# Reading the Interface of a Bacterial Cytidyltransferase-like Domain, One Variant at a Time

The target is a cytidyltransferase-like domain-containing protein from Bacteria.

Target sequence: MAKALVFGTFDVLHEGHKFFLTKAKELADELIAVVALDEYVEMIKKKKPVEDQYQRMENVRKTGIANEVVLSDKEIGTYIIVKEKNPDVIAFGYDQSELAEDFINWIKDNNLNIKTAVIDPFHPEQYKSSLLSK

Starting antibody, heavy chain (HC) and light chain (LC) variable domains, each numbered sequentially: VH: QVQLQQSGPEVVKPGASVKMSCKASGYTFTSDYMHWVRQKPGQGLDWIGYIDPKDGKTDYDEKFKGKATLTSDTSTSTAYMELSSLRSEDTAVYYCARSNKRMFQDGYFAYWGQGTLVTVSS VL: DIVMTQSPDSLAVSLGERVTMNCKSSQSLESKKRKGSYLAWYQQKPGQSPKLLIYWAKFQKSGVPDRFSGSGSGTDFTLTISSVQAEDVAVYYCQQALSGTTFGGGTKLEIK

In silico complex, binder last:
């Protein structure tokens, strides 16, 4: 019934990613994971991802947490995939505040009513995901 | 489904003023900037200025200060441009164009009105 | 102010030819925060409003045919049409979005 959607790079998948996916799945009956294109990871992070977008998708699929794994839209910031999948809630990581703000503006721009949530950080002492992606 | 519908053509005499409109639909009018661009016959694109409908803040290219006045009405989702003291060289097509401040799209004009032809003749 | 200079002013090519046109800015258009340049390309067909083709120097707007591509960085940028079609007859404008807005003077493309 309810669908949740998340965005992520998911480069070199680790326990922090699995925690994020698990918490997002708990918000709904189904979870859709949207994996960022290589080109956009490079634009935002100023370096190429360690694994290409198809490997990153496969790694997310192998966790068995998300019901569906897809690539992000060809045109950044259009959120066509969100309209297409029609989720009830979109969950953002604590480190995705810029993306969350952009999405909220997009909702306003399109006169849509989609709920948003922020996922608490993974316990950093065990698996320092933000440090591993540097 | 974003649409920018501009008012019809105007024919005016030198020295007159004209006020044209740009009615927005398909998005939240106050969430983005509305820009205006001039194109004289057979010439290129010439940025005039913008208005932020949220708070009414404007900015103009230097050569249009005192010539163009940008306003908006949020209750009708309509932006306006008034051109004053018109001369024959102000004969042009005037476009409205939307930009938004969303990530990676700030400052680019994906949506344009159809243009308003203003003809200044004796 | 940032000055945008396009070249050539006009060109005529045969159908199917590869076309390049150039845009130069008086200042670097590089973003400090991200990898990319504040530059867009527009197509304006006779009697129509401009249409956004390329943004961030190289990213294609949705619905734009794959034959249109943008490249370059810093102060020098190129729009390429890999195989010109009859419907590509238009004037092409570059635009900087770093500080206010400035358009280039345009490049007119014709089919000979």
């Amino acid at each position: 019934m309810a669908k949740a959607l998340v965005f992520g790079t998911f480069d070199v998948l680790h326990e922090g990613h699995k925690f994020f996916l698990t918490k997002a799945k708990e918000l709904a009956d189904e979870l859709i994971a949207v994996v960022a294109l290589d080109e956009y990871v490079e634009m935002i992070k100023k370096k190429k991802p360690v694994e290409d977008q198809y490997q990153r998708m496969e790694n997310v699929r192998k966790t068995g947490i998300a019901n569906e794994v897809v690539l992000s839209d060809k045109e950044i910031g259009t959120y066509i995939i969100v309209k297409e999948k029609n989720p009830d809630v979109i969950a953002f990581g604590y480190d995705q505040s810029e993306l969350a703000e952009d999405f909220i503006n997009w909702i306003k721009d399109n006169n849509l009513n989609i709920k948003t949530a922020v996922i608490d950080p993974f316990h950093p002492e065990q698996y320092k995901s933000s440090l591993l992606s540097k | 489904q974003v649409q920018l519908q501009q008012s019809g053509p105007e024919v005016v005499k030198p020295g007159a003023s004209v006020k044209m409109s740009c009615k927005a639909s398909g998005y939240t009018f106050t969430s983005d900037y509305m820009h205006w661009v001039r194109q004289k016959p057979g010439q290129g694109l010439d940025w005039i200025g913008y208005i932020d409908p949220k708070d009414g803040k404007t900015d103009y290219d230097e050569k249009f200060k005192g010539k163009a006045t940008l306003t908006s009405d949020t209750s009708t989702s309509t932006a306006y441009m008034e051109l004053s003291s018109l001369r024959s060289e102000d004969t042009a097509v005037y476009y409205c164009a939307r930009s938004n401040k969303r990530m990676f799209q700030d400052g680019y004009f994906a949506y344009w009105g159809q243009g308003t032809l203003v003809t200044v003749s004796s | 102010d940032i000055v945008m200079t396009q070249s050539p002013d006009s060109l005529a090519v045969s159908l199917g030819e590869r076309v390049t046109m150039n845009c130069k800015s008086s200042q670097s258009l590089e973003s400090k925060k991200r990898k990319g340049s504040y530059l867009a390309w527009y197509q304006q067909k006779p009697g129509q409003s401009p249409k956004l083709l390329i943004y961030w120097a190289k990213f294609q707007k949705s619905g734009v045919p794959d034959r249109f591509s943008g490249s370059g960085s810093g102060t020098d940028f190129t729009l390429t049409i890999s195989s010109v079609q009859a419907e590509d007859v238009a004037v092409y404008y570059c635009q900087q979005a770093l500080s206010g807005t400035t358009f280039g003077g345009g490049t007119k493309l014709e089919i000979k």

Every structure and every binding outcome below was computed from a modelled interface; none was measured.

## 1. HC glutamine 105 to threonine, LC lysine 35 to tyrosine, LC lysine 61 to arginine

With these three replacements, the binder was predicted to hold the target more loosely than the parent, the starting design, which stayed in place. In the parent, the side chain of HC Gln105, in CDR-H3, hydrogen-bonded to the backbone of the target's Ile76. LC Lys35 (CDR-L1) formed a salt bridge with the target's Glu42, and LC Lys61 (CDR-L2) formed one with its Glu75. The variant had no reliable modelled pose, so its new contacts are unknown. One possible factor is that tyrosine carries no positive charge to pair with Glu42, but the three effects cannot be separated.

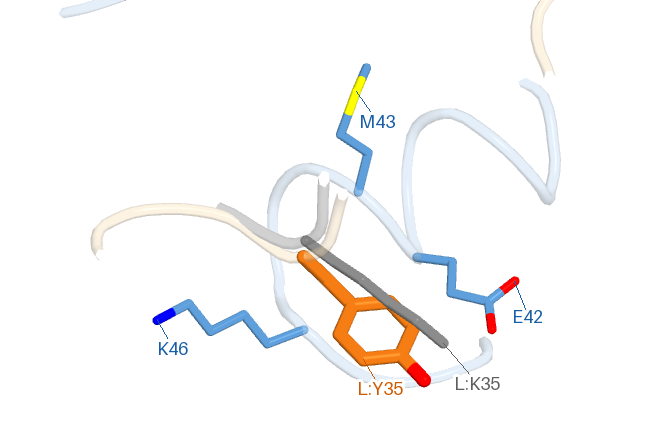
LC lysine 35 to tyrosine near the target's Glu42, Met43 and Lys46, with the old side chain in gray, the new one in orange and the target's residues in blue. Throughout, dashed lines are the polar contacts of just the one model drawn; only those that persist from model to model count as bonds in the text.

## 2. LC arginine 34 to aspartate, LC phenylalanine 59 to isoleucine, LC glutamine 60 to tryptophan

This variant's interaction with the target was predicted to be far weaker than the parent's, so the parent was kept. LC Arg34, in CDR-L1, had formed a salt bridge with the target's Glu98. In CDR-L2, LC Phe59 had packed against the target's Glu39, Tyr40 and Met43, while LC Gln60 only grazed Lys74 and Glu75. No trustworthy pose emerged for the variant. Aspartate at 34 would set a negative charge near Glu98, a plausible source of repulsion, though the other two replacements may have contributed.

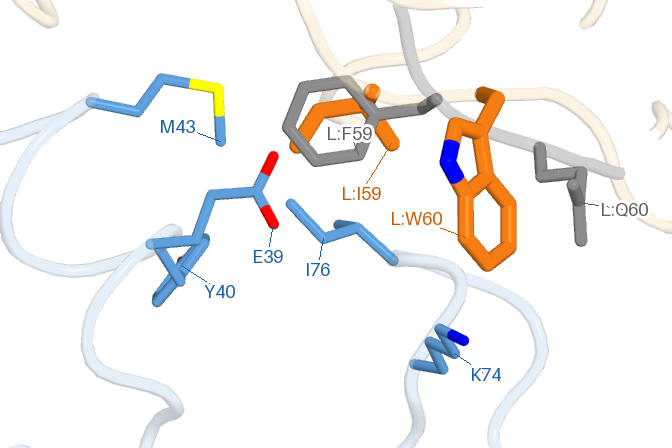
LC phenylalanine 59 to isoleucine and LC glutamine 60 to tryptophan, with the target's Glu39, Tyr40, Met43, Lys74 and Ile76.

## 3. HC arginine 98 to histidine, LC tyrosine 55 to phenylalanine, LC phenylalanine 59 to aspartate

The affinity of this variant was estimated to be lower than the parent's, and it was not carried forward. HC Arg98, in CDR-H3, had made no lasting contact with the target. LC Tyr55, a framework residue, had packed on the target's Glu75, and LC Phe59 on Glu39, Tyr40 and Met43. The model could not place the variant with confidence. Aspartate at 59 trades a greasy aromatic ring for a negative charge near Glu39, which may have hurt, but the loss belongs to the set as a whole.

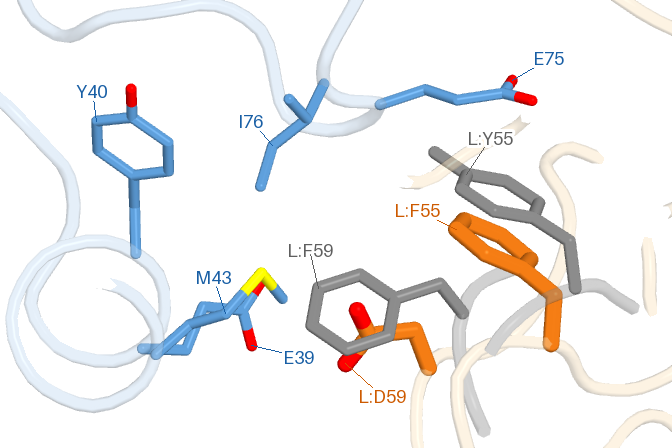
LC phenylalanine 59 to aspartate and LC tyrosine 55 to phenylalanine, with the target's Glu39, Tyr40, Met43, Glu75 and Ile76.

## 4. HC tyrosine 27 to histidine, HC serine 31 to proline

With this CDR-H1 pair in place, the complex was predicted to be tighter, and the variant became the new parent. HC Tyr27 had made no steady contact, and HC Ser31 had only brushed the target's Asp109. In the new model, the side chain of His27 hydrogen-bonded to the backbone of the target's Lys108 and packed on Asp109, while Pro31 made no lasting contact. Nearby HC Phe29 now packed on Lys108, although LC Lys33 lost a salt bridge with Glu98. The polar histidine ring may have helped by reaching Lys108, but the two replacements were not tested apart.

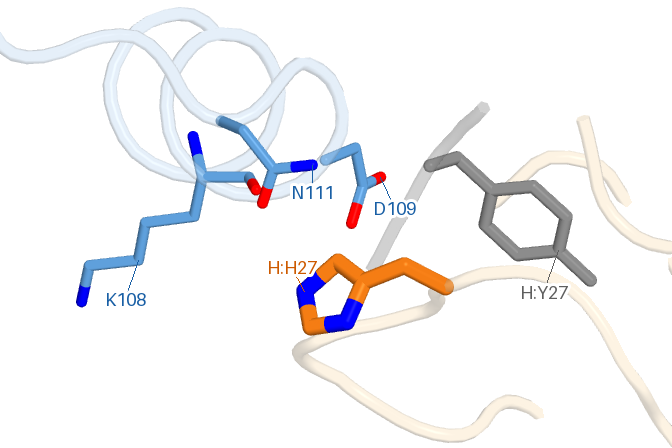
HC tyrosine 27 to histidine, with the target's Lys108, Asp109 and Asn111.

## 5. HC phenylalanine 29 to serine, HC phenylalanine 104 to tryptophan

After these replacements, the binder was predicted to hold on about as tightly as the parent, which was retained. HC Phe29, in CDR-H1, had packed on the target's Lys108; Ser29 hydrogen-bonded to Asn105 instead, and the backbone bond from position 29 to Asp109 survived. In CDR-H3, Trp104 kept Phe104's packing on the target's Met43, Ile44 and Ile76 and added Tyr40. Elsewhere, LC Arg34 lost its contacts with Ile44, and HC Arg102 its packing on Gly77. These gains and losses may simply have offset one another.

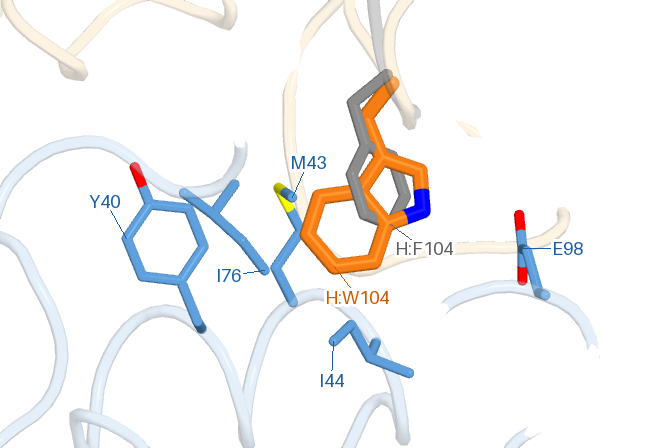
HC phenylalanine 104 to tryptophan, with the target's Tyr40, Met43, Ile44, Ile76 and Glu98.

## 6. HC methionine 103 to arginine, LC lysine 33 to aspartate, LC lysine 35 to glycine

Carrying these three replacements, the binder was predicted to form a weaker interaction than the parent, so the parent did not change. In CDR-H3, Arg103 still packed on the target's Glu98, Leu99 and Asp102, and gained a salt bridge with Glu98, but the backbone hydrogen bond to Asp102 disappeared. In CDR-L1, position 33 merely skimmed Ile44 and Lys46 before and after. Gly35 kept its backbone-to-backbone bond with Met43 but lost the salt bridge with Glu42 and the packing around it. Having no side chain, glycine cannot replace those contacts, which may explain part of the drop.

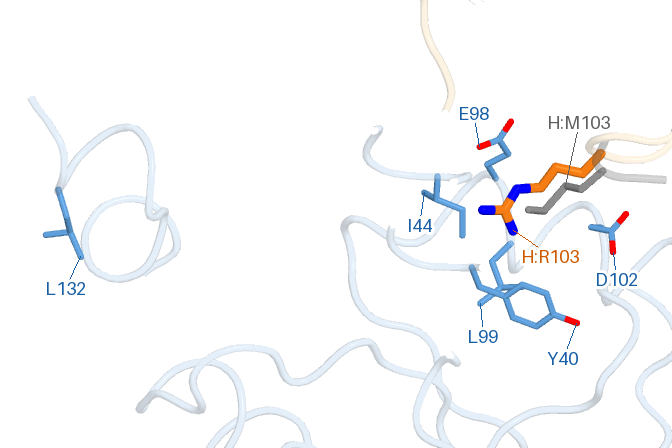
HC methionine 103 to arginine, with the target's Tyr40, Ile44, Glu98, Leu99, Asp102 and Leu132.

## 7. LC arginine 34 to tyrosine

The affinity of this variant was estimated to be higher than the parent's, and it became the new parent. In CDR-L1, Arg34 had formed a salt bridge with the target's Glu98, packed on Ile44, and hydrogen-bonded to Ile44's backbone through its side chain. Tyr34 packed on both Met43 and Ile44 and kept a hydrogen bond to Glu98. Next door, LC Lys33 now formed a salt bridge with Glu98. This was the only replacement, so the predicted gain is its own; an aromatic ring that also carries a polar group plausibly suits a spot where greasy residues sit beside an acid.

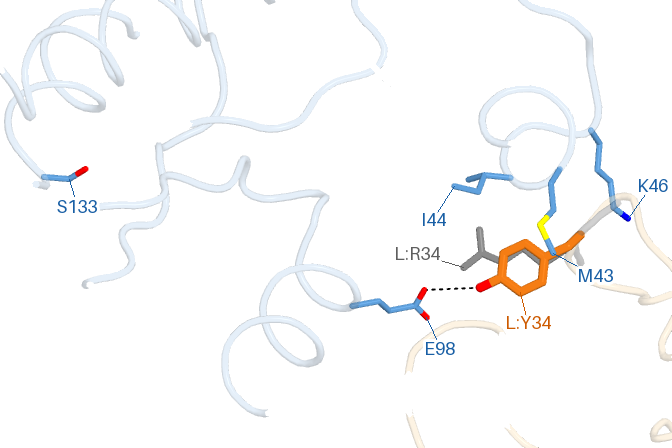
LC arginine 34 to tyrosine, with the target's Met43, Ile44, Lys46, Glu98 and Ser133.

## 8. HC threonine 30 to glutamate

When this replacement was introduced, the complex was predicted to be essentially no different, and the parent remained. HC Thr30, in CDR-H1, had packed on the target's Asn105. Glu30 made no steady contact, and HC Arg102 also stopped packing on Asn105. The small change suggests that those contacts contributed little.

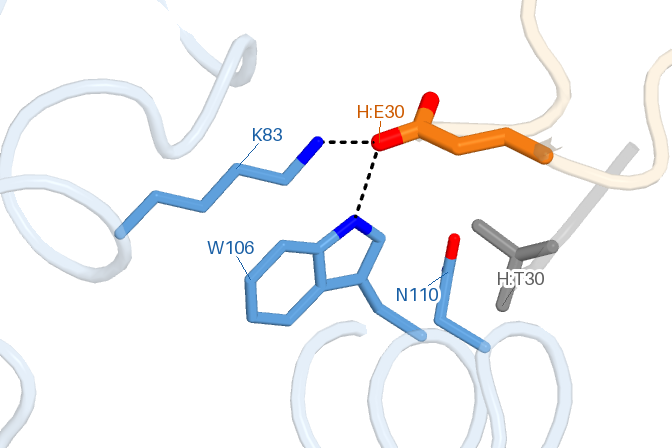
HC threonine 30 to glutamate, with the old binder laid onto the new pose and the target's Lys83, Trp106 and Asn110 shown.

## 9. HC proline 31 to serine, LC alanine 57 to valine, LC lysine 61 to arginine

With these replacements, the binder was predicted to grip the target more loosely than the parent, which was kept. In CDR-H1, Ser31 gained a hydrogen bond to the target's Asp109. In CDR-L2, position 57 had no steady contact either way, while Arg61 only brushed Glu75, where Lys61 had packed and formed a salt bridge. HC Met103 also lost its packing on Glu98 and Leu99. The missing salt bridge may matter, but this set does not isolate it.

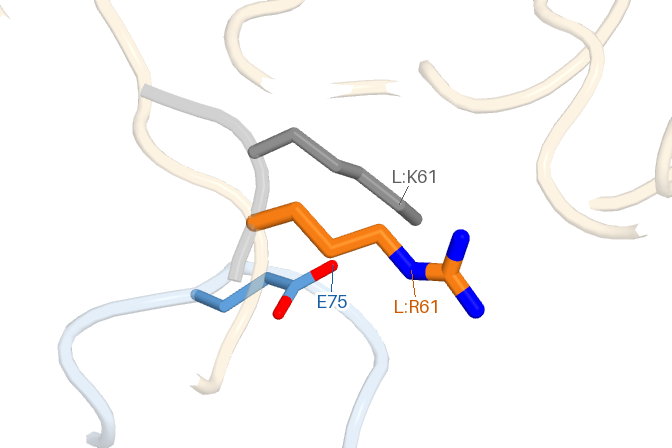
LC lysine 61 to arginine, with the target's Glu75.

## 10. HC arginine 102 to histidine

This variant was predicted to form a far weaker interaction with the target than the parent did, and it was dropped. HC Arg102, in CDR-H3, had packed on the target's Asn105 and Trp106 and formed a salt bridge with Asp109. No dependable pose was found for the histidine version. As the sole replacement, it accounts for the predicted loss. Histidine is shorter and usually less charged than arginine, so it is probably a poor stand-in beside an acidic residue.

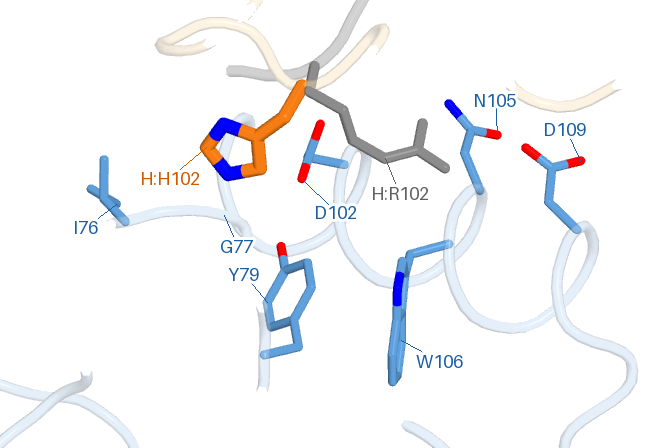
HC arginine 102 to histidine, with the target's Ile76, Gly77, Tyr79, Asp102, Asn105, Trp106 and Asp109.

## 11. HC histidine 27 to tyrosine, HC proline 31 to serine, HC methionine 103 to arginine

The affinity of this variant was estimated to be higher than the parent's, and it became the new parent. The first two replacements restored the starting residues in CDR-H1: Tyr27 lost His27's packing on the target's Asp109, while Ser31 took up packing there. In CDR-H3, Arg103 gained a salt bridge with Glu98, kept the backbone hydrogen bond to Asp102, and gave up packing on Glu98 and Leu99. HC Arg102 exchanged its salt bridge with Asp109 for a side-chain hydrogen bond to Gly77's backbone. Arginine's positive charge plausibly suits the acidic surroundings of position 103, but credit is shared among the three.

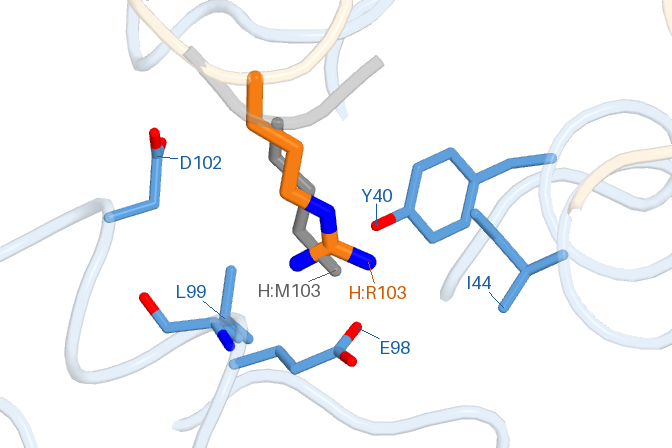
HC methionine 103 to arginine, with the target's Tyr40, Ile44, Glu98, Leu99 and Asp102.

## 12. LC lysine 33 to tyrosine, LC tyrosine 34 to tryptophan, LC lysine 35 to glutamine

With these three neighbors in CDR-L1 replaced, the complex was predicted to be far weaker, and the parent stayed. Lys33 had formed a salt bridge with the target's Glu98, Tyr34 had packed on Met43 and Ile44, and Lys35 had formed a salt bridge with Glu42 and a backbone-to-backbone bond with Met43. The variant's pose was too uncertain to read. Two positive charges facing acids were removed together, a likely contributor, though tryptophan's larger size cannot be ruled out.

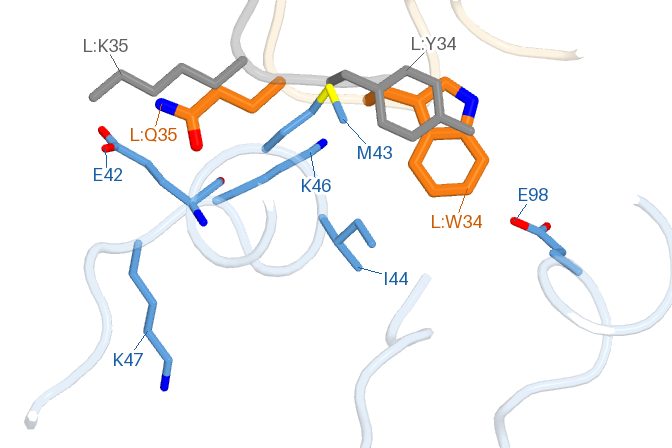
LC lysine 35 to glutamine and LC tyrosine 34 to tryptophan, with the target's Glu42, Met43, Ile44, Lys46, Lys47 and Glu98.

## 13. LC lysine 35 to asparagine, LC lysine 61 to arginine

After these replacements, the binder was predicted to hold on more loosely than the parent, which was retained. Asn35 kept the backbone-to-backbone bond with the target's Met43 and packed on Met43 and Lys46, but lost both the salt bridge and the packing with Glu42. Arg61 only skimmed Glu75, losing Lys61's salt bridge. LC Tyr34 gained a hydrogen bond to Glu98, evidently not enough to compensate. Uncharged asparagine cannot form the Glu42 salt bridge, which may account for some of the loss.

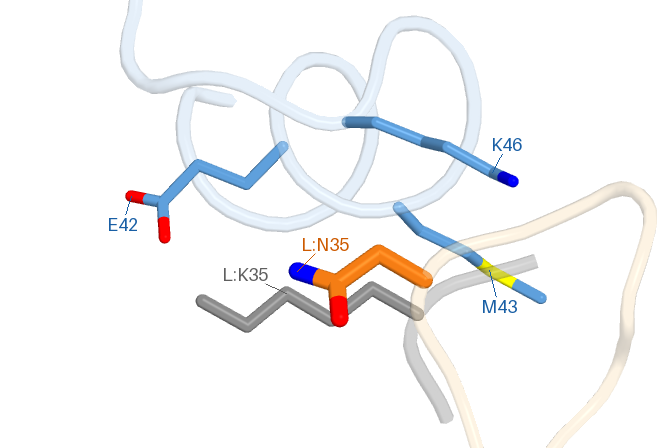
LC lysine 35 to asparagine, with the target's Glu42, Met43 and Lys46.

## 14. HC arginine 102 to glycine, LC lysine 33 to asparagine, LC lysine 35 to asparagine

Carrying this set, the binder was predicted to interact far more weakly than the parent, so nothing was carried forward. HC Arg102 had formed a salt bridge with the target's Asp102, packed on Tyr79 and Trp106, and hydrogen-bonded to Gly77's backbone. LC Lys33 and Lys35 had paired with Glu98 and Glu42. The modelled pose was not dependable. Losing three positive charges against an acidic surface is a reasonable explanation, although the shares are unknown.

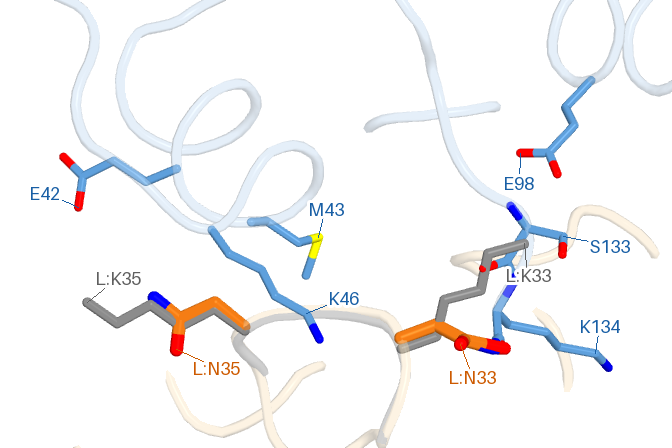
LC lysine 35 to asparagine and LC lysine 33 to asparagine, with the target's Glu42, Met43, Lys46, Glu98, Ser133 and Lys134.

## 15. HC glutamine 105 to histidine, LC lysine 32 to tryptophan, LC phenylalanine 59 to glutamate

The affinity of this variant was estimated to be far lower than the parent's, and the parent held its place. HC Gln105 had hydrogen-bonded through its side chain to the backbone of the target's Ile76 and packed on Gly77. LC Lys32, in CDR-L1, had used its backbone to bond with Lys46, and LC Phe59 had packed on Glu39, Met43 and Ile76. No pose could be trusted afterward. Glutamate at 59 would bring a negative charge close to Glu39, one possible cause among three replacements.

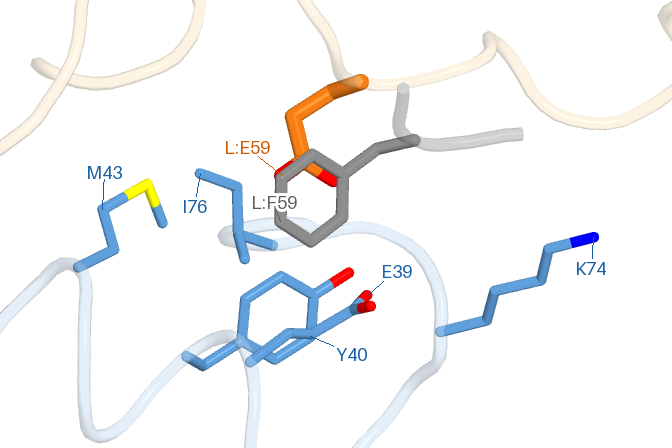
LC phenylalanine 59 to glutamate, with the target's Glu39, Tyr40, Met43, Lys74 and Ile76.

## 16. LC lysine 61 to arginine

With this single replacement, the complex was predicted to be weaker, and the parent was kept. Arg61 still packed on the target's Glu75 but lost Lys61's salt bridge. HC Phe104 and Gln105 also stopped packing on Gly77, and LC Phe59 swapped Ile76 for Tyr40. Both side chains are positively charged, so charge alone does not explain the result; the lost salt bridge may.

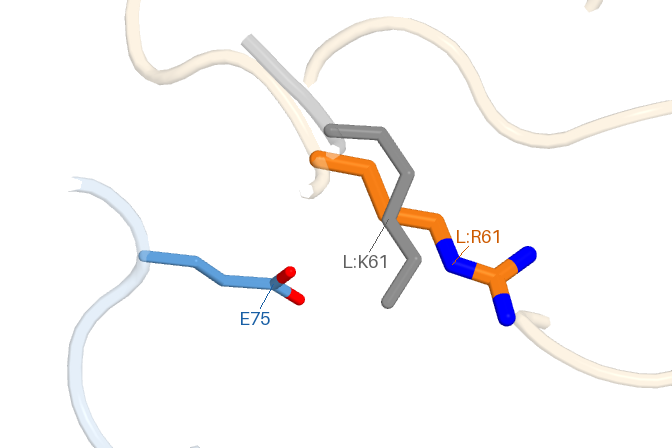
LC lysine 61 to arginine, with the target's Glu75.

## The best design

The best design overall was variant 11, predicted to bind far more strongly than the starting antibody, with moderate confidence in its modelled interface. Because HC positions 27 and 31 returned to their original residues, it differs from the start at only two places: HC Arg103 and LC Tyr34.

Final design, HC and LC: VH: QVQLQQSGPEVVKPGASVKMSCKASGYTFTSDYMHWVRQKPGQGLDWIGYIDPKDGKTDYDEKFKGKATLTSDTSTSTAYMELSSLRSEDTAVYYCARSNKRRFQDGYFAYWGQGTLVTVSS VL: DIVMTQSPDSLAVSLGERVTMNCKSSQSLESKKYKGSYLAWYQQKPGQSPKLLIYWAKFQKSGVPDRFSGSGSGTDFTLTISSVQAEDVAVYYCQQALSGTTFGGGTKLEIK

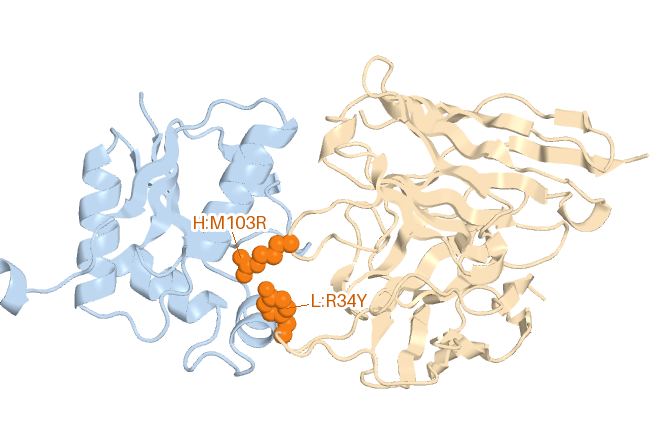
The whole final complex, with the target in pale blue, the binder in pale orange, and the side chains that differ from the start as orange spheres.

## What this target wants from a binder

The predictions favor positive charge facing the target's acids. HC Arg102 is the clearest case, since histidine alone there cost a great deal. LC Lys33 and Lys35 pair with Glu98 and Glu42, and every set that replaced either one fared worse, though neither was tested alone. LC position 61 favors lysine specifically: arginine lost out alone and in every combination. HC Arg103 looks useful beside Glu98 and Asp102, but it appeared in one weaker set and one stronger one, so its own effect is unsettled.

Around Met43, Ile44 and Ile76, the predictions favor aromatic side chains. LC Tyr34 earned its place alone. HC position 104 seems to tolerate phenylalanine or tryptophan. LC Phe59 is best left aromatic, since isoleucine, aspartate and glutamate all appeared in losing sets, though never alone. HC Gln105, which reaches Ile76's backbone, also looks worth keeping, with the same caution.

CDR-H1 appears more forgiving: glutamate at HC position 30 changed little, and positions 27 and 31 appeared with different residues in successive parents. The main things to avoid are negative charges near Glu39 or Glu98, and the loss of the lysines and arginine that face the target's acids.